Scientist: How does a small protein grip a surface where exposed aromatic rings sit among polar groups that are costly to strip of water? That is the problem posed by our target, a Panacea domain-containing protein from Clostridia.

The target sequence is MYKVLDVARYIINYSNKHKQMITNLKLQKILYFVQADFLVNRGEPCFKESIEAWDFGPVVPDVYHEYKKYGSRALPYIKEYIDFRENIWDSKVRSYDENTISIKDREMINEMIDSCSKYSAGALVEITHNQSPWIESYKSGWNNVIENDKIREFFKR

The starting minibinder is MKLFVKILKTSDGLIIDFDENSGFPEIIKIDGDTAQVKFNSGFISTEKLEDLTLIDEELQEKYIKKQ

A model of the two together, with the target as the first chain:
């Protein structure tokens, strides 16, 4: 299991290296499909953080809040980031290291990024609005968790 | 006459862009400075008119003016 922010940085940097536009909203949808792919094909989640059913589809709140400062703008390549720890004195600026994600797992994630890159953010919103994990979890005015079991059951072959 | 949405800016600051592959949501009701926007999935959101960009620029000018 990875920290979701490590997966998010990998997706952002892969997208930038391959000249695929990535925004906060699109990042959320890619994270959802990556999680689904791991649940189905590895039997385990890619990241441990929860996915929630928001008005415009699945969202990982920690990632949303990390990148909301960019608003609607494309997310830039991440060279460095702050690694926050419970002990603030141990918090450090770290250089991005793609080896945080294993080579085998990168192959799965890359395929999903490339697949999603063909779709606008609006297309991914509409796709997820039509799938049972979001439909069954969503309630107006609430941020319900989309349970991994619901995701796995919908995406299994 | 239908009012099709090209771009929707969410209250959270996200941009949702639509194209022929996604289809275009429709404004189904305008109430003052807000609108009900129906997505192709059937989902309906309430949005500020100023946060919407329509496909048709003339209809944009007519129905959506920024303050």
């Amino acid at each position: 299991m990875y920290k979701v922010l490590d997966v998010a940085r990998y997706i952002i940097n892969y997208s930038n290296k391959h000249k695929q536009m990535i925004t906060n909203l699109k990042l959320q949808k890619i994270l959802y499909f990556v999680q689904a792919d791991f649940l189905v094909n590895r039997g385990e989640p890619c990241f441990k953080e929860s996915i929630e059913a928001w008005d415009f589809g699945p969202v990982v709140p920690d990632v949303y809040h990390e990148y909301k400062k960019y608003g609607s703008r494309a997310l830039p390549y991440i060279k460095e980031y702050i690694d926050f720890r419970e002990n603030i004195w141990d918090s450090k600026v770290r250089s991005y290291d793609e080896n945080t994600i294993s080579i085998k797992d990168r192959e799965m994630i890359n395929e999903m990024i490339d697949s999603c890159s063909k779709y606008s953010a609006g297309a991914l919103v509409e796709i997820t609005h039509n799938q049972s994990p979001w439909i069954e979890s969503y309630k107006s005015g609430w941020n319900n968790v989309i349970e991994n079991d619901k995701i796995r059951e919908f995406f299994k072959r | 006459m239908k009012l099709f949405v090209k771009i929707l800016k969410t209250s959270d600051g996200l941009i949702i862009d639509f194209d022929e592959n996604s289809g275009f949501p429709e404004i189904i009701k305008i109430d003052g400075d807000t609108a009900q926007v129906k997505f192709n999935s059937g989902f309906i959101s309430t949005e500020k008119l100023e946060d919407l960009t329509l496909i048709d620029e003339e209809l944009q000018e007519k129905y959506i003016k920024k303050q």

Colleague: All structures and outcomes here are computed from modelled interfaces, and none is measured. Initially, the binder's second strand runs past target L25, S72 and G122, while binder T10, I16, F39, F43 and S45 gather around target F56. We compare each trial with the reference, the best design so far.

Scientist: Does the binder bind better with L14F and F39L?

Colleague: Yes, it is predicted to, and this becomes the reference. On the second strand, F14 keeps leucine's contacts with target N24, L25 and Y64 and also reaches V59. On the fourth, L39 retains target F56 and E126 but loses V125, while binder L8 newly meets F56. Either replacement could be responsible.

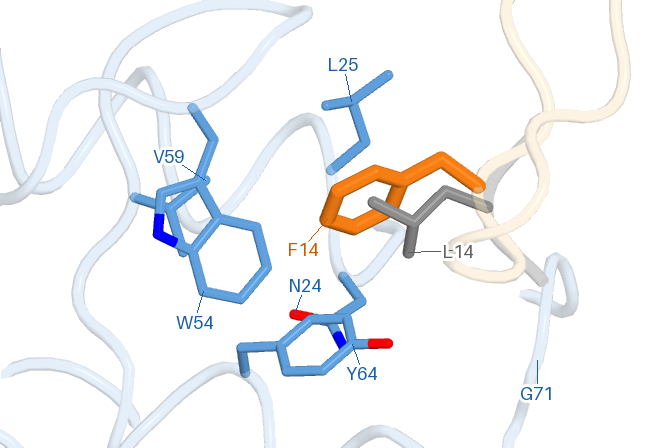
L14F beside target N24, L25, V59 and Y64, with the old side chain gray, the new one orange and target residues blue. Throughout, dashed lines are the polar contacts of just the one model drawn; only those that persist from model to model count as bonds in the text.

Scientist: Is the variant with D12Y, L39S and F43V an improvement?

Colleague: No, the prediction is a large step backward, with no reliable pose. In the reference, fifth-strand F43 lies against target D55, F56, H129, W134 and Y138. Shrinking it and L39 probably uncovers that aromatic patch, though D12Y also alters a loop touching target W54 and Y64.

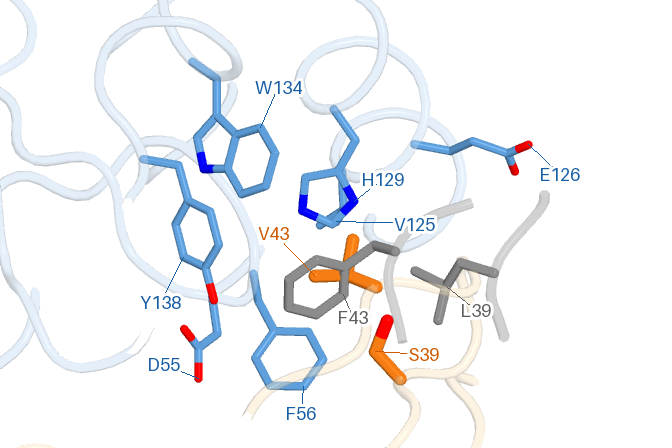
F43V and L39S near target F56, E126, H129 and W134.

Scientist: D17E, S41G and F43E: gain, loss or wash?

Colleague: A large predicted loss, with no dependable placement. Glycine removes the loop hydroxyl that hydrogen-bonds to target E126 and H129, and E43 would bring negative charge among aromatic rings and beside target D55. Both look costly. Strand residue 17 bonds to target S120 and G122 through its backbone, which glutamate could preserve.

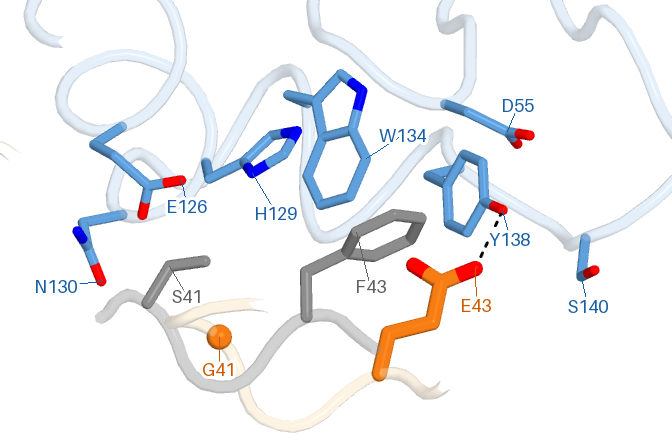
F43E and S41G near target D55, E126, H129 and W134.

Scientist: How do F14W, I15S and I16F affect the favourability of binding?

Colleague: It goes down in the prediction. W14 reaches target W54 and F56 but loses V59, S15 only grazes S72, and F16 trades V125 for A121 and G122. Larger rings may fit this strand's space poorly, but the weakened S72 contact could also matter.

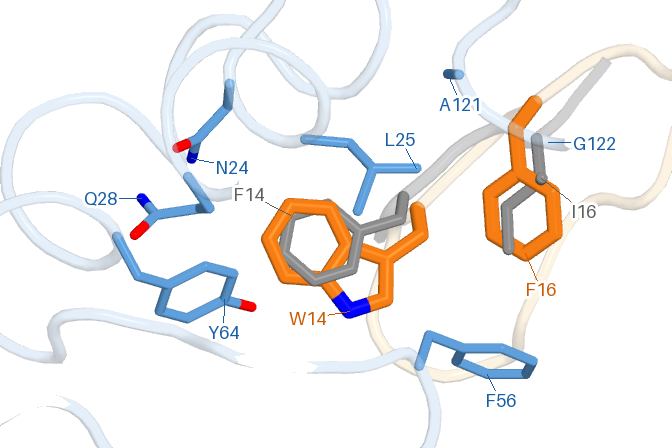
F14W and I16F among target L25, F56, Y64 and A121.

Scientist: True or false: F14H would outperform the reference.

Colleague: False, they are predicted to tie, so F14 stays. Histidine keeps target N24 and Y64 but loses L25 and V59, while binder D12 switches from a backbone to a side-chain hydrogen bond with Y64. Those hydrophobic contacts at position 14 seem dispensable.

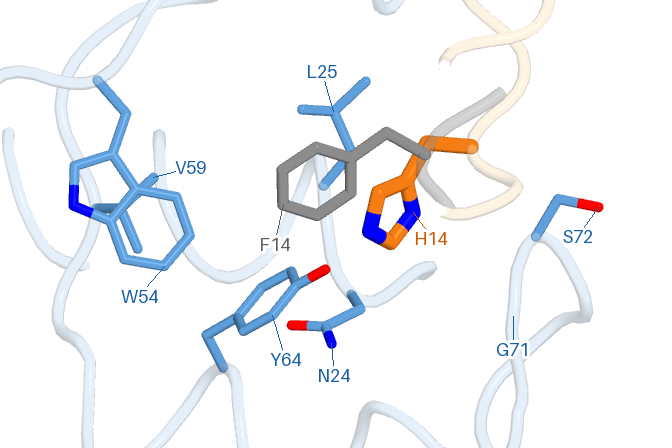
F14H beside target N24, L25, V59 and Y64.

Scientist: Do T10I, F18V and L39K give better binding?

Colleague: No, predicted binding is far worse, and the pose is uncertain. First-strand T10 and L39 both touch target F56 in the reference, and second-strand F18 rests on G122. Lysine might pair with target E126, but partly burying its charge beside F56 could be expensive. The three effects remain entangled.

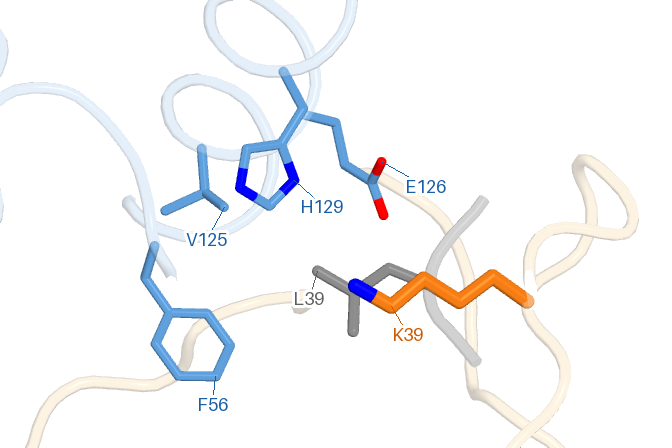
L39K laid onto the reference pose near target F56, V125 and E126.

Scientist: Are D12P and I15G an improvement?

Colleague: No, they are a large predicted setback, without a trustworthy pose. Proline restricts the loop and lacks a backbone NH, which could disturb its hydrogen bond to target Y64. Glycine removes the side chain resting on target S72 and may loosen the strand.

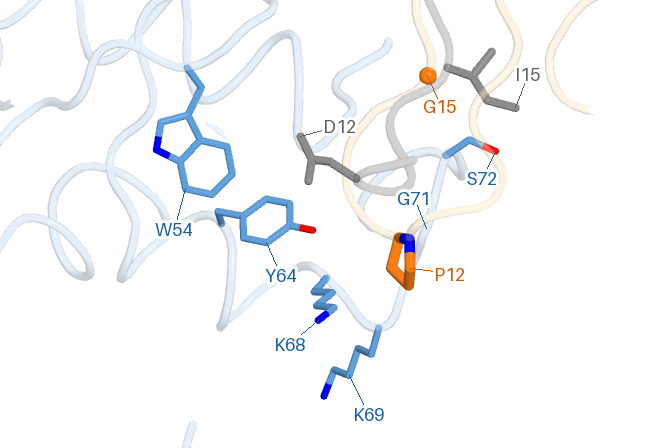
D12P and I15G laid onto the reference pose near target W54, Y64 and S72.

Scientist: Quick check on F18D and S22R: gain, loss or wash?

Colleague: A heavy loss is predicted, and no convincing complex emerges. F18 and loop residue S22 sit against target G122 and A123 at the start of a helix. Such small residues allow a close approach, which a buried aspartate or bulky arginine might spoil.

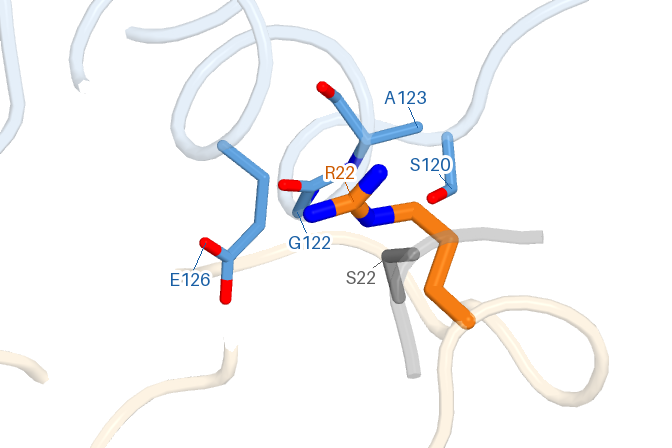
S22R laid onto the reference pose near target G122, A123 and E126.

Scientist: What happens to binding favourability with F4K, F14E and D17E?

Colleague: It is essentially unaffected in the model, so the reference stands. First-strand position 4 has no lasting target contact either way. E14 keeps only target Y64, again suggesting a tolerant position. E17 preserves both backbone bonds, to target S120 and G122, which points toward S41G or F43E as the earlier problem.

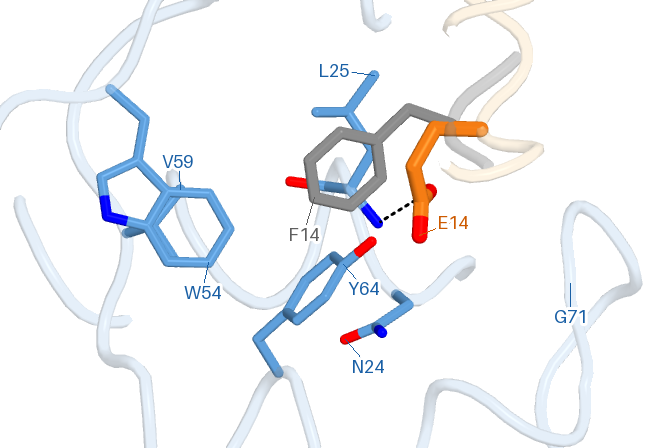
F14E beside target N24, L25, V59 and Y64.

Scientist: True or false: L39Y would beat the reference.

Colleague: False, it is expected to underperform. Tyrosine still touches target F56 but loses E126. Binder S41 also loses its side-chain hydrogen bonds to target E126 and H129, and binder D17 its bond to S120. The larger ring probably nudges these polar partners out of alignment.

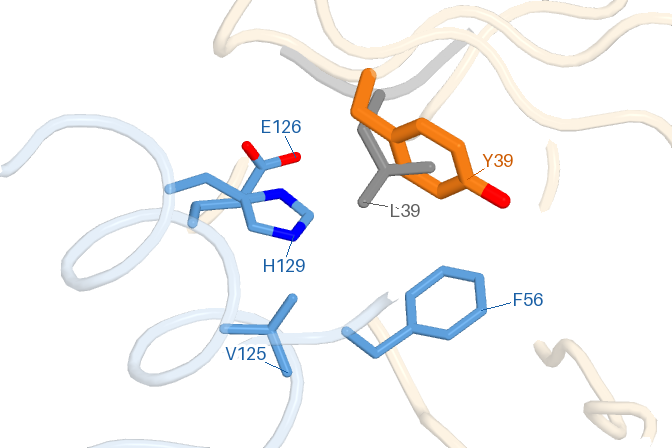
L39Y near target F56, V125, E126 and H129.

Scientist: Does the binder do better with the loop replacements D19S and N40L?

Colleague: No, far worse by prediction. L40 keeps the backbone bond to target E126, while S19 loses a faint contact with S120. Nearby, binder D17 loses both backbone bonds and F18 leaves target G122. New bonds from binder N21 to target S120 and A123 apparently cannot compensate. Either replacement might have shifted the strand.

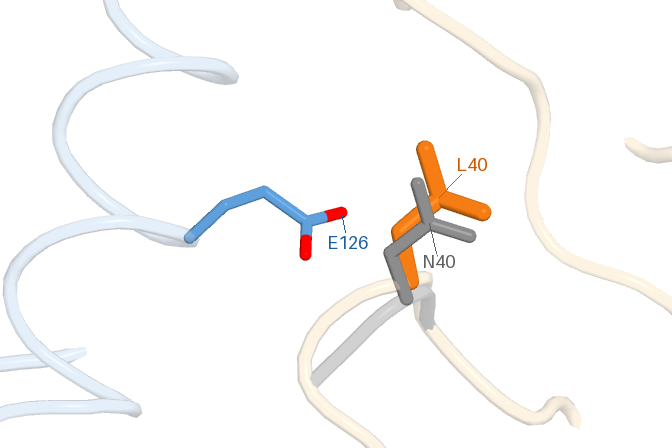
N40L beside target E126.

Scientist: Is the variant with F18H, L39I and F43S an improvement?

Colleague: No, it is modelled as a major step backward, with no settled pose. Serine cannot cover the aromatic patch as F43 does, which is my main suspicion. However, a more polar ring over target G122 or a differently branched chain beside F56 could contribute.

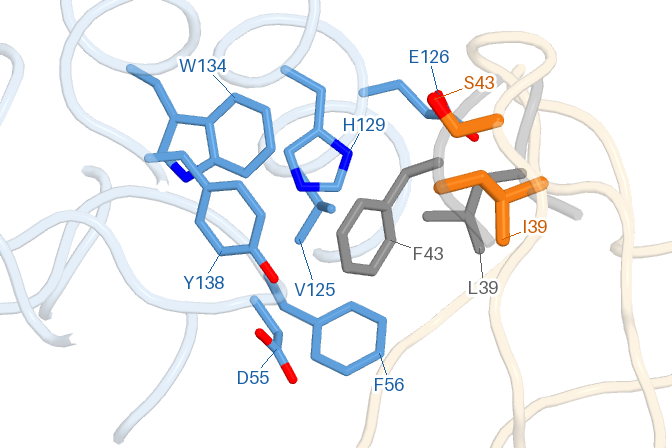
F43S and L39I laid onto the reference pose near target F56, H129 and W134.

Scientist: And G13S: gain, loss or wash?

Colleague: A large predicted loss, leaving the binder without a credible placement. G13 only brushes target G71 and S72, so its contacts explain little. Where the loop enters the second strand, the backbone may need glycine's unusual angles, or there may be no room for a side chain.

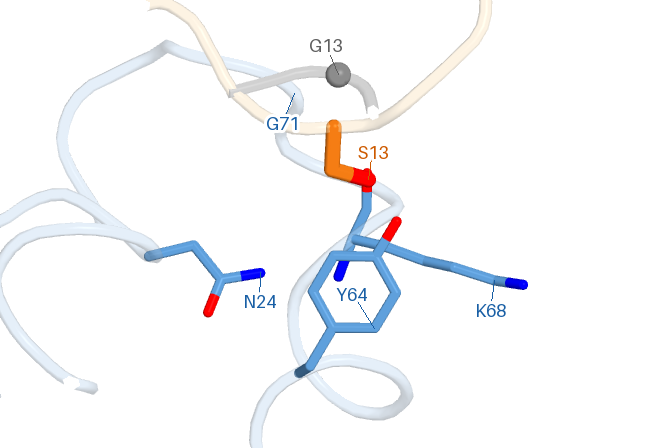
G13S near target N24, Y64, K68 and G71.

Scientist: How does I15V affect the favourability of binding?

Colleague: Predicted favourability goes up, making this the new reference. Valine still rests on target S72, and binder D12 gains packing against Y64. Valine keeps the branching that suits a strand, and having one less carbon may let the neighbouring loop settle closer.

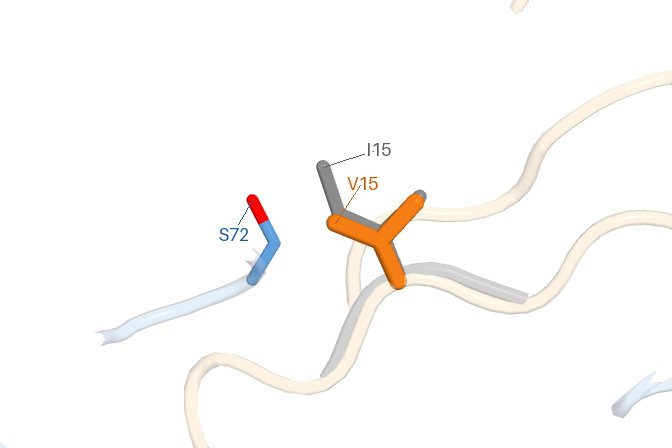
I15V beside target S72.

Scientist: True or false: M1E, I7E and L8I would outperform that reference.

Colleague: True, according to the prediction, and all three carry forward. Terminal position 1 and first-strand position 7 have no persistent target contact before or after, and I8 gives up leucine's contact with target F56. The contacts do not explain the gain.

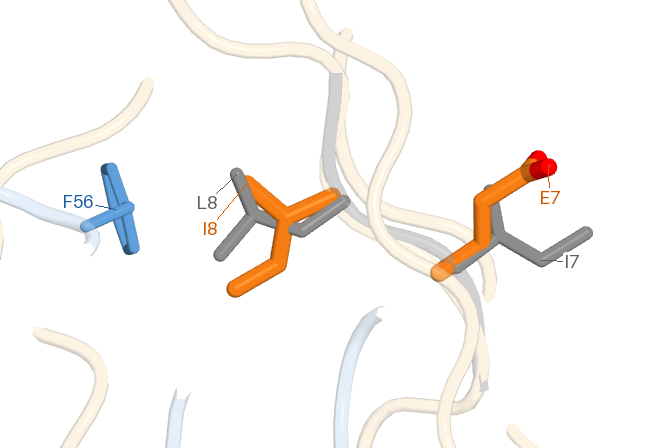
L8I and I7E with target F56.

Scientist: Does the binder bind better with N40Q and S41Q?

Colleague: No, predicted binding is worse. Both loop residues keep their backbone bonds to target E126 and add packing, with Q41 reaching N130. But serine's side-chain bonds to target E126 and H129 disappear. Extra contact seems a poor exchange for a well-placed hydroxyl, although N40Q may share the cost.

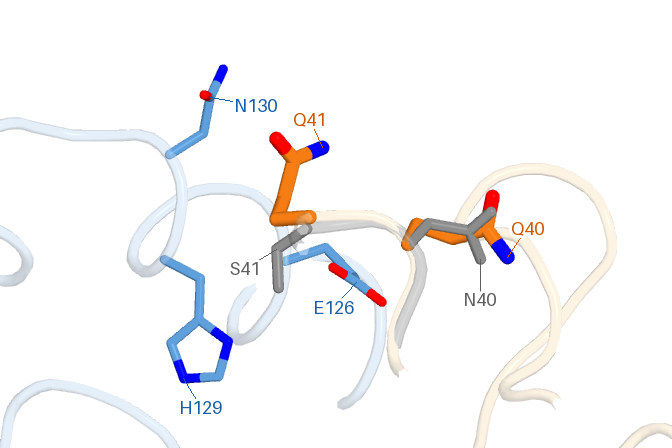
S41Q and N40Q near target E126, H129 and N130.

Scientist: Which design is best overall?

Colleague: The one carrying M1E, I7E, L8I, F14, V15 and L39, from the three accepted trials. It is predicted to bind far better than the start, with a confidently modelled interface.

Its sequence is EKLFVKEIKTSDGFVIDFDENSGFPEIIKIDGDTAQVKLNSGFISTEKLEDLTLIDEELQEKYIKKQ

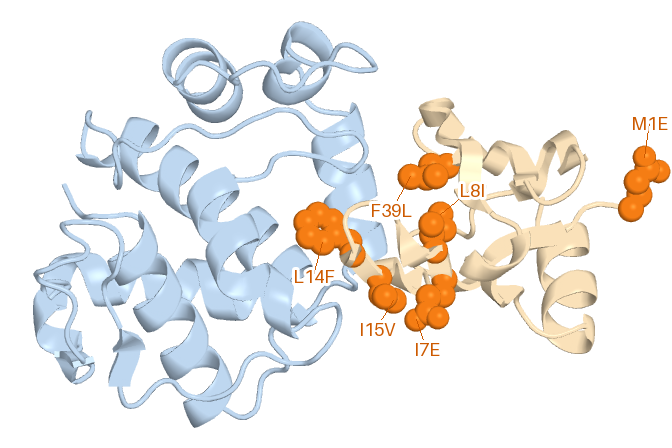
The whole final complex, with the target pale blue, the binder pale orange and side chains that differ from the start as orange spheres.

Scientist: So what does this target want from a binder?

Colleague: The predictions favor surrounding target F56 with binder T10, I16, a medium hydrophobic side chain such as leucine at 39, and an aromatic at 43 that also reaches target H129 and W134. They favor a small hydroxyl at 41 for target E126 and H129, and a strand whose backbone at 17 meets target G122, with F18 alongside. The support for keeping 10, 16, 18, 41 and 43 comes from contacts and combined replacements, so it is indirect.

Single replacements favor glycine over serine at 13, valine over isoleucine at 15, and leucine over tyrosine at 39. Position 14 accepts phenylalanine, histidine and, in combination, glutamate. The modelled results argue against shrinking or charging the side chains over the aromatic patch, and against adding bulk that displaces the hydrogen bonds around it.